The target was an acetyltransferase (GNAT) domain-containing protein from Alphaproteobacteria.

Target sequence: MDQPNYRIEPQTPPLGDFLRLRKITGLTVYSEEAAQEGLKGTIAAATVYYGEQVVGIGRLVGDGGCVFVICDIAVDPVHQGNGLGKAIMASLMDYVQNNLKSKAYVMIIADLPANKLYEQFGFEATAPDSIGMAYRVP

Starting minibinder, 65 residues: HESPKAQLRRIHEEYLETDDADQMIKDLKELLEDTKKNFPDQYPKYKPILKNLIARVERQKRRNQ

A model of the two together, with the target as the first chain:
Amino acid sequence: MDQPNYRIEPQTPPLGDFLRLRKITGLTVYSEEAAQEGLKGTIAAATVYYGEQVVGIGRLVGDGGCVFVICDIAVDPVHQGNGLGKAIMASLMDYVQNNLKSKAYVMIIADLPANKLYEQFGFEATAPDSIGMAYRVP
Amino acid sequence: HESPKAQLRRIHEEYLETDDADQMIKDLKELLEDTKKNFPDQYPKYKPILKNLIARVERQKRRNQ
Repeated sequence: MDQPNYRIEPQTPPLGDFLRLRKITGLTVYSEEAAQEGLKGTIAAATVYYGEQVVGIGRLVGDGGCVFVICDIAVDPVHQGNGLGKAIMASLMDYVQNNLKSKAYVMIIADLPANKLYEQFGFEATAPDSIGMAYRVP
Repeated sequence: HESPKAQLRRIHEEYLETDDADQMIKDLKELLEDTKKNFPDQYPKYKPILKNLIARVERQKRRNQ
């Protein structure tokens, strides 16, 4: 984290901030009920504070052993350009490197051009052997 | 003249209150032009931020329909 006014905590974001940040960054907005339930499944999280305000989030979810996804990376556009995305990834990958078992598979669907950030942490495209596929429940 | 940062905060607050993606997109496009014209020294910072945000809110709108 490049600015002294930012603090990153390895904590699940509060429900209200989770929903707010997803909305203002243009991510799919979940119902309050779905988000409340989904946050219970958090394996690890990063929550970035500017003073008392939450301005960045990221999560690691998964089965606890074998398969994990990094998701919900969102930085308040007012605070973008300050290295917060990288700081969030560093926090999540610190957890991964210190806590996950050998051969655990950690995935991310990277919105371009964020793939460049994730490559710095060792992520690789799975092409040509495979591709990511997604389904949005109606 | 309201700064780009202050305008963006207000646009976010209005979007949270109204859930009006069309108005949010319109306001962001206006902010992009206002920053270019009235805050040219800040424009290189805000241009990529605002263009990306516009595209993301447009995608969010489509997914909600």

All structures and outcomes below are a structural model's predictions, plausible but not confirmed by measurement.

## Met24Arg and Arg56Thr

The binder mutant carrying Met24Arg and Arg56Thr scored far below the starting design, which remained the reference, meaning the best design so far. On the binder's third helix, Arg56 had formed a salt bridge with target Asp111 and a hydrogen bond to the backbone of target Thr25. Threonine kept only the packing against target Gly26, and nearby binder residues Arg59 and Gln60 lost their salt bridge and backbone hydrogen bonds, respectively.

On the second helix, the new Arg24 bonded to the backbone of target Lys23 and Ile24. The losses probably outweighed this gain, though neither swap was tested alone.

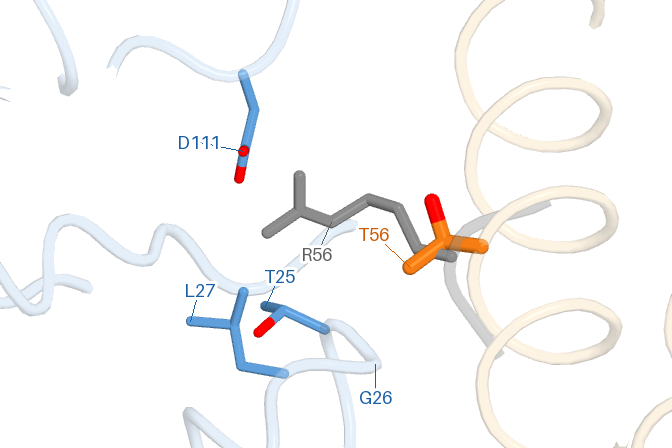
Arg56Thr beside target Thr25, Gly26 and Asp111, with the old side chain in gray, the new one in orange and target residues in blue. These views use one predicted model apiece and draw its polar contacts as dashes; the text goes by what most predictions agree on, which may be fewer bonds.

## Asp19Asn and Arg63Gln

Pairing Asp19Asn with Arg63Gln left the score about where it was, and the reference stayed. In a binder loop, residue 19 traded its salt bridge with target Lys23 for a hydrogen bond. On the third helix, Gln63 removed a positive charge close to target Arg136 and bonded to target Thr28. The lost attraction and the relieved repulsion may have cancelled out.

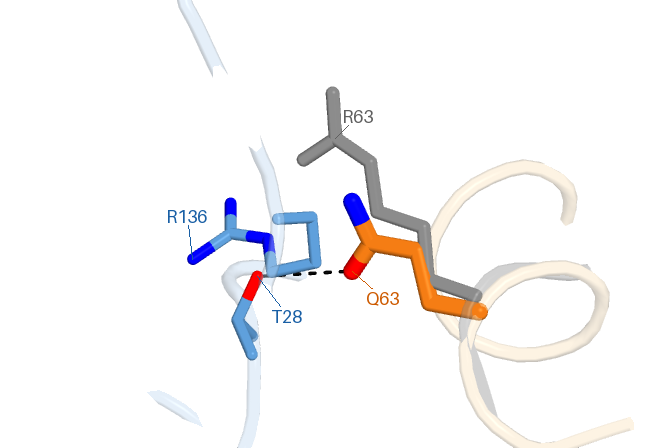
Arg63Gln with target Thr28 and Arg136.

## Leu8Met and Gln60Met

With Leu8Met and Gln60Met, the design was expected to be a much weaker binder. On the first helix, Met8 rested against target Pro77 and Val78 as leucine had. Met60, however, could not reproduce glutamine's hydrogen bonds to the backbone of target Lys23 and Leu27, and it only grazed the surface. That made the loss of the amide the likelier cause.

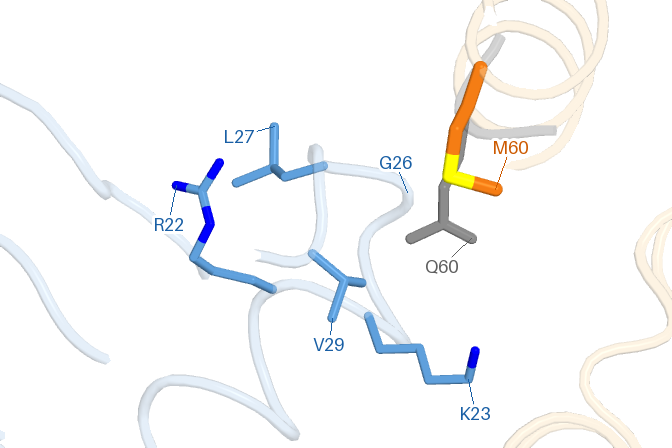
Gln60Met near target Lys23, Gly26 and Leu27.

## His12Gln and Val57Ile

The mutant combining His12Gln and Val57Ile was superior by the score and became the reference. On the first helix, His12 had leaned on target Ile24 and Pro77. Glutamine kept the Ile24 contact and added a hydrogen bond to target Asp76, whose carboxylate is a natural partner for an amide donor.

Binder residue 57 hardly reached target Gly26 in either form, while binder Gln60 shifted its hydrogen bonding from the target backbone to Thr28. The Asp76 bond was a plausible source of the gain, but the swaps were not separated.

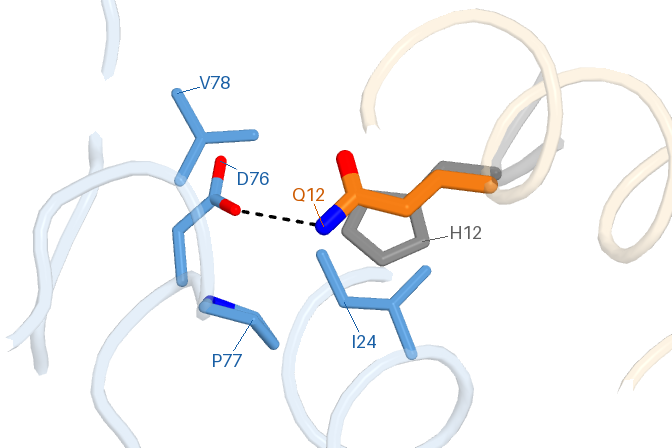
His12Gln among target Ile24, Asp76 and Pro77.

## Leu8Ile and Gln12Val

Leu8Ile together with Gln12Val scored roughly level with the new reference and was not kept. Ile8 preserved the packing against target Pro77 and Val78, and Val12 still met target Ile24 but could not bond to Asp76. Elsewhere, binder Gln60 returned to the target backbone and binder Arg63 bonded to target Thr28. Either these shifts compensated, or the Asp76 bond mattered less than it had seemed to.

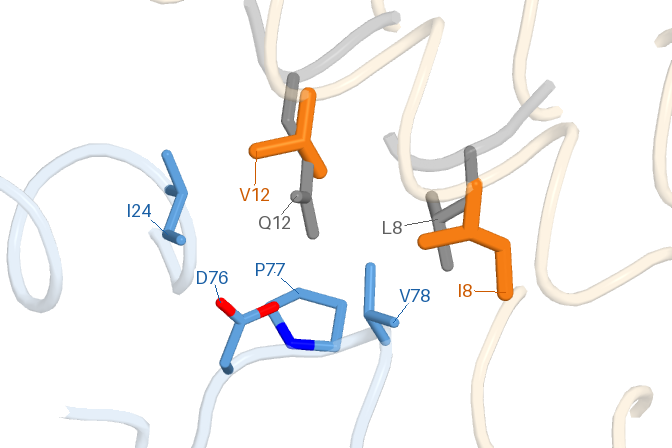
Gln12Val and Leu8Ile facing target Ile24, Asp76, Pro77 and Val78.

## Leu53Arg

On its own, Leu53Arg was far inferior by the score. This third-helix leucine had nestled against target Thr25 and Pro77. Arginine gave up Pro77 and reached the backbone of target Lys23 and Ile24, while binder Gln60 let go of target Thr28. The new hydrogen bonds apparently could not make up for placing a long, charged side chain where a compact nonpolar one had fitted.

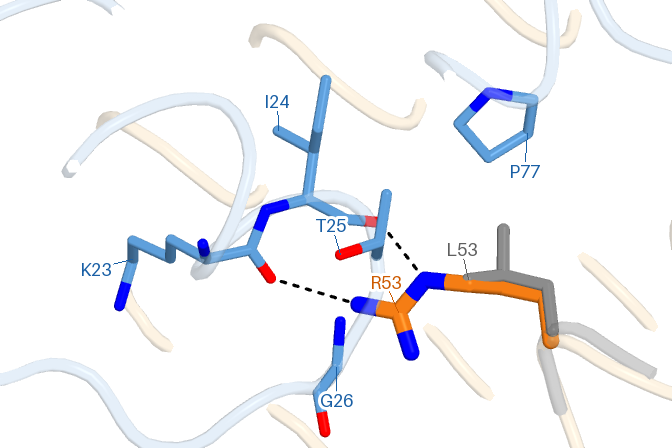
Leu53Arg with target Lys23, Ile24, Thr25 and Pro77.

## Arg56Lys

Arg56Lys gave a design expected to be a stronger binder, and it took over as the reference. In the preceding reference, Arg56 had no longer held its original salt bridge and merely brushed target Thr25, Gly26, Leu27 and Asp111. Lysine settled against Gly26, and binder Gln60 lost its contact with target Thr28. A slimmer side chain with the same charge may have sat more easily on this loop, although the contacts offered only a partial explanation.

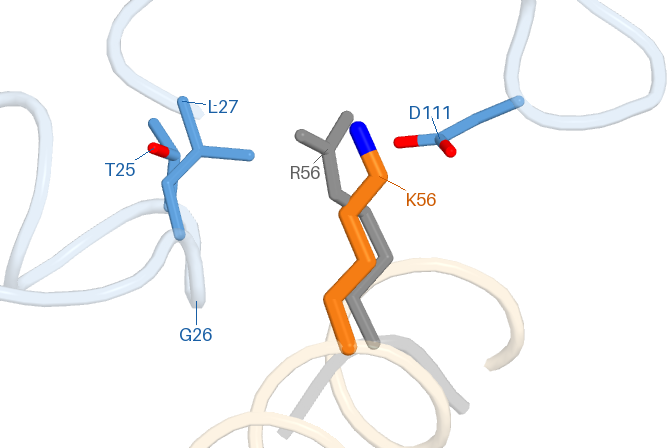
Arg56Lys beside target Thr25, Gly26, Leu27 and Asp111.

## Lys56Tyr

At the same position, Lys56Tyr scored below the reference. Tyrosine kept the contact with target Gly26, added packing against target Asp111 and bonded to the backbone of target Leu112. The extra contacts did not pay off, perhaps because a bulky, neutral ring suited the neighbourhood of acidic Asp111 less well than a flexible, positive side chain.

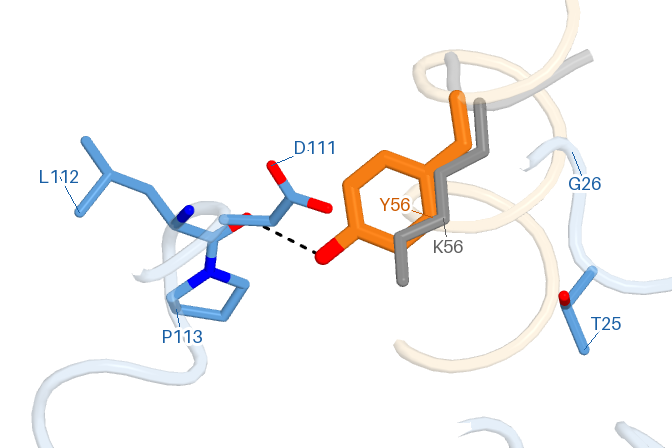
Lys56Tyr with target Gly26, Asp111 and Leu112.

## Lys45Leu and Lys56Arg

A mutant with Lys45Leu and Lys56Arg was expected to bind about as well as the reference, so both lysines stayed. Residue 45, on the binder's third helix, only skimmed target Gln80 before and after. Arg56 this time formed its salt bridge with target Asp111 and its bond to the Thr25 backbone. Arginine therefore seemed workable in this setting, but its polar contacts brought no net advantage.

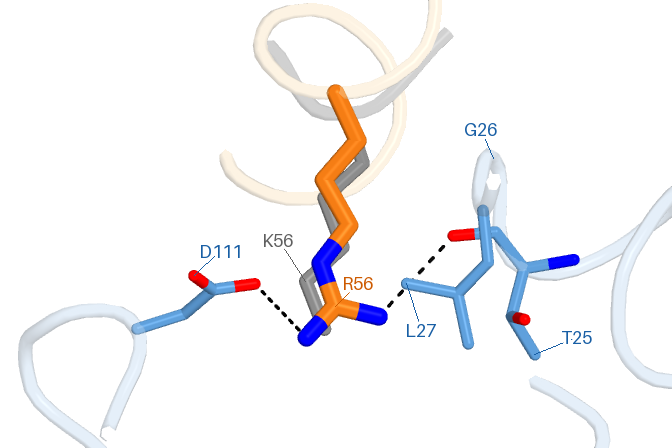
Lys56Arg near target Thr25, Gly26 and Asp111.

## Arg9Lys and Tyr15Trp

The first-helix swaps Arg9Lys and Tyr15Trp produced a mutant that was inferior by the score. Lys9 lay against target Val78 just as arginine had. Tryptophan extended tyrosine's packing from target Lys23 to Ile24 and added hydrogen bonding with Lys23. These contacts looked like gains and did not explain the drop.

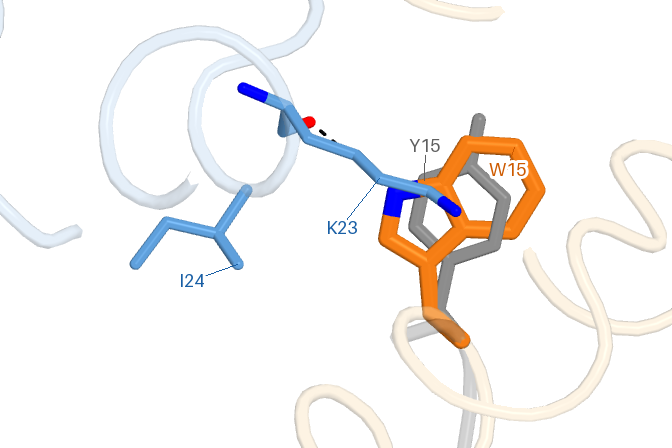
Tyr15Trp beside target Lys23 and Ile24.

## Tyr15Gln and Leu53Ala

Combining Tyr15Gln with Leu53Ala put the design far below the reference. The model could not place this mutant reliably on the target, so its new contacts were unknown. Binder Tyr15 had covered target Lys23, and binder Leu53 had met target Thr25 and Pro77. Removing nonpolar bulk from both helices at once probably left too little to hold the binder in position.

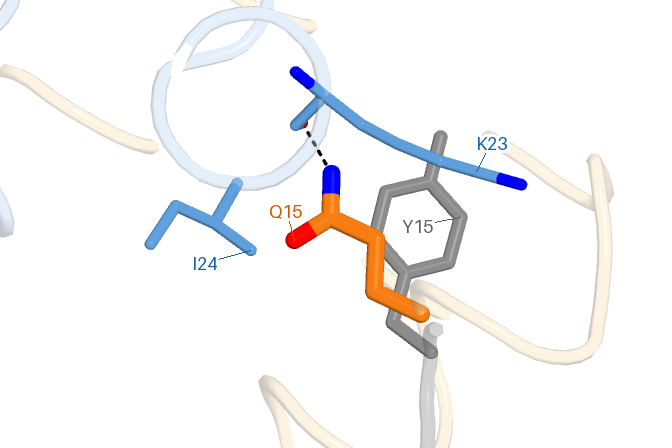
Tyr15Gln with target Lys23 and Ile24.

## Leu16Phe and Gln60Arg

Leu16Phe plus Gln60Arg was predicted to make a much weaker binder. On the first helix, Leu16 had spanned target Arg20, Lys23 and Ile24, whereas phenylalanine packed only against Arg20, with its backbone bonding to Lys23. Arg60 stayed on target Gly26 but lacked glutamine's bonds to the backbone of Lys23 and Leu27. Either swap could have done the damage, though the result echoed the earlier mutant containing Gln60Met.

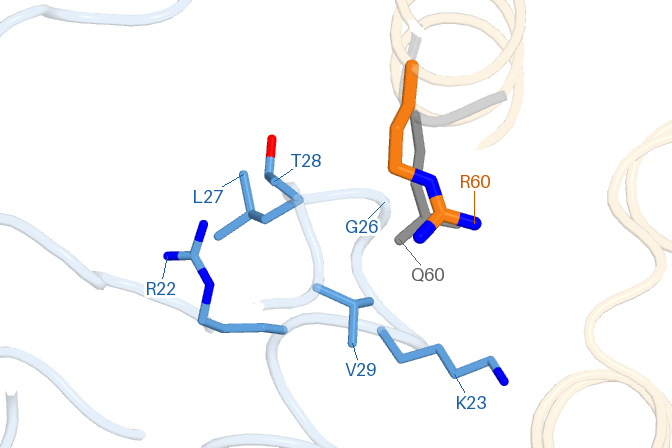
Gln60Arg among target Lys23, Gly26, Leu27 and Thr28.

## Tyr15Leu and Asp19Ser

The mutant bearing Tyr15Leu and Asp19Ser was inferior by the score, and by a wide margin. Leu15 still packed against target Lys23 and also reached Ile24, but the short, neutral Ser19 lost the salt bridge and nearly all contact with Lys23. Charge alone was an unlikely explanation, since the earlier mutant with Asn19 had held level. Losing a polar partner for Lys23 at this position, losing the tyrosine ring, or both may have been responsible.

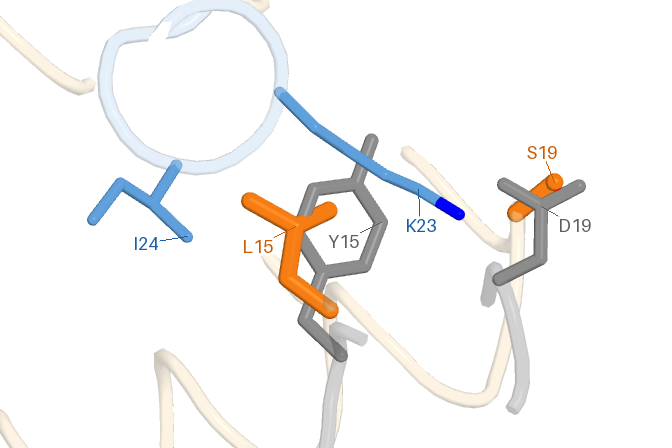
Tyr15Leu and Asp19Ser next to target Lys23 and Ile24.

## Arg63Tyr

Arg63Tyr made little difference to the score and was not carried forward. Arginine had offered a hydrogen bond to target Thr28 while sitting near the like charge of target Arg136. Tyrosine made no lasting contact, and binder Gln60 picked up Thr28. As with the earlier glutamine, position 63 seemed to contribute little on balance.

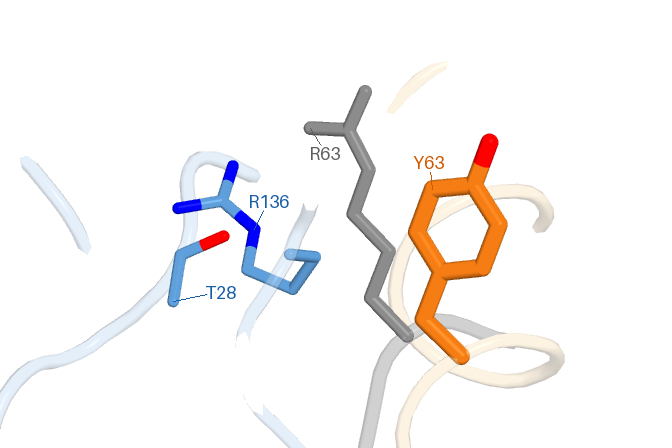
Arg63Tyr with target Thr28 and Arg136.

## Leu53Met

The single swap Leu53Met scored far below the reference. Methionine held on to target Pro77 but lost leucine's contact with target Thr25. Because both side chains are nonpolar and similar in size, the result pointed to shape. Branched leucine touched Thr25 and Pro77 together, whereas methionine and the earlier arginine each kept only one side of that fit.

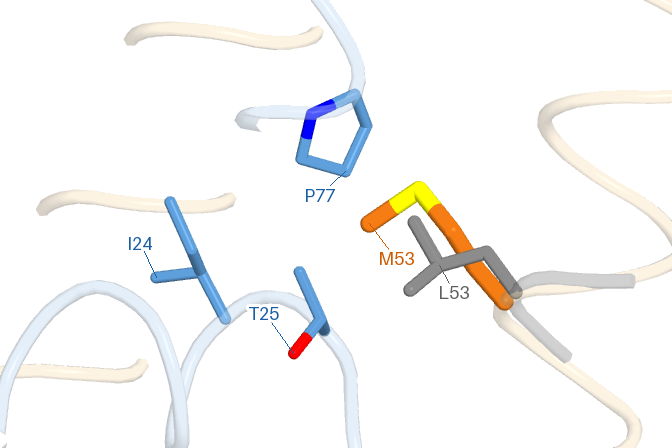
Leu53Met near target Ile24, Thr25 and Pro77.

## Lys5Ile and Arg9Gln

With Lys5Ile and Arg9Gln on the first helix, the mutant scored above the reference and replaced it. Both old side chains had rested on target Val78. Gln9 continued to do so, Ile5 scarcely reached it, and binder Gln60 gained packing against target Leu27. Shedding positive charge at this end of the helix may have helped, but the contacts gave no clear reason, and neither swap could be credited alone.

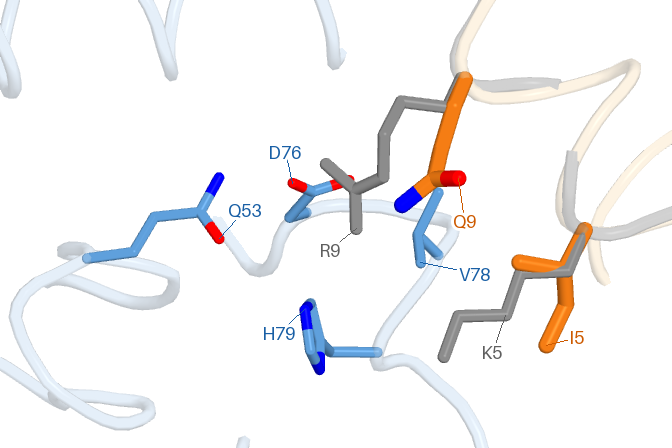
Arg9Gln and Lys5Ile with target Asp76, Val78 and His79.

## What the predictions favored

The best design carried Lys5Ile, Arg9Gln, His12Gln, Arg56Lys and Val57Ile. It scored far above the start, and its interface was predicted with confidence.

Final sequence: HESPIAQLQRIQEEYLETDDADQMIKDLKELLEDTKKNFPDQYPKYKPILKNLIAKIERQKRRNQ

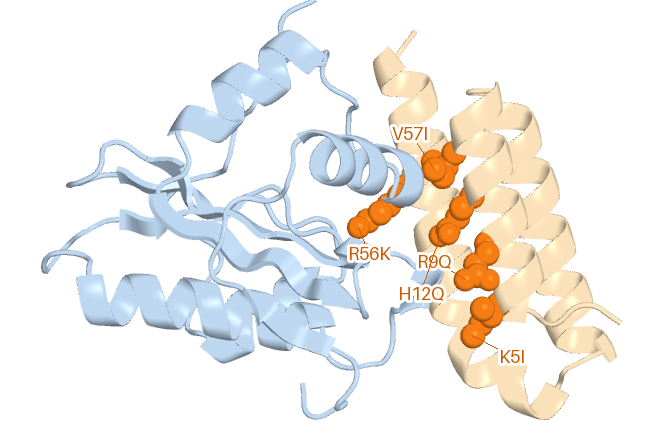
The whole final complex, with the target in pale blue, the binder in pale orange and side chains that differ from the start as orange spheres.

The predictions favored a binder whose first and third helices covered the target around Lys23 to Leu27 and Asp76 to Val78. The clearest preference was for leucine at binder position 53, bridging target Thr25 and Pro77, since every mutant that replaced it fell far behind. Binder Leu8, Tyr15, Leu16 and Ile49 supplied further packing. Isoleucine appeared acceptable at position 8, while all mutants altering Tyr15 or Leu16 scored lower, always in company with another swap.

Around that packing, the favored binder residues were Gln60 for hydrogen bonds to the target backbone, Asp19 or perhaps asparagine to engage target Lys23, and Lys56 against target Gly26, with Arg59 paired to target Asp111. Binder Gln12 suited target Asp76, although a mutant with valine there held level. Neutral residues at binder positions 5 and 9 did well together, and position 63 was permissive.

The predictions argued against reshaping Leu53, replacing the Gln60 amide or removing the positive charge at position 56. They also gave little reason to add bulk for the sake of extra contacts, since the mutants with Arg53, Tyr56 or Trp15 all gained hydrogen bonds and still scored below their references.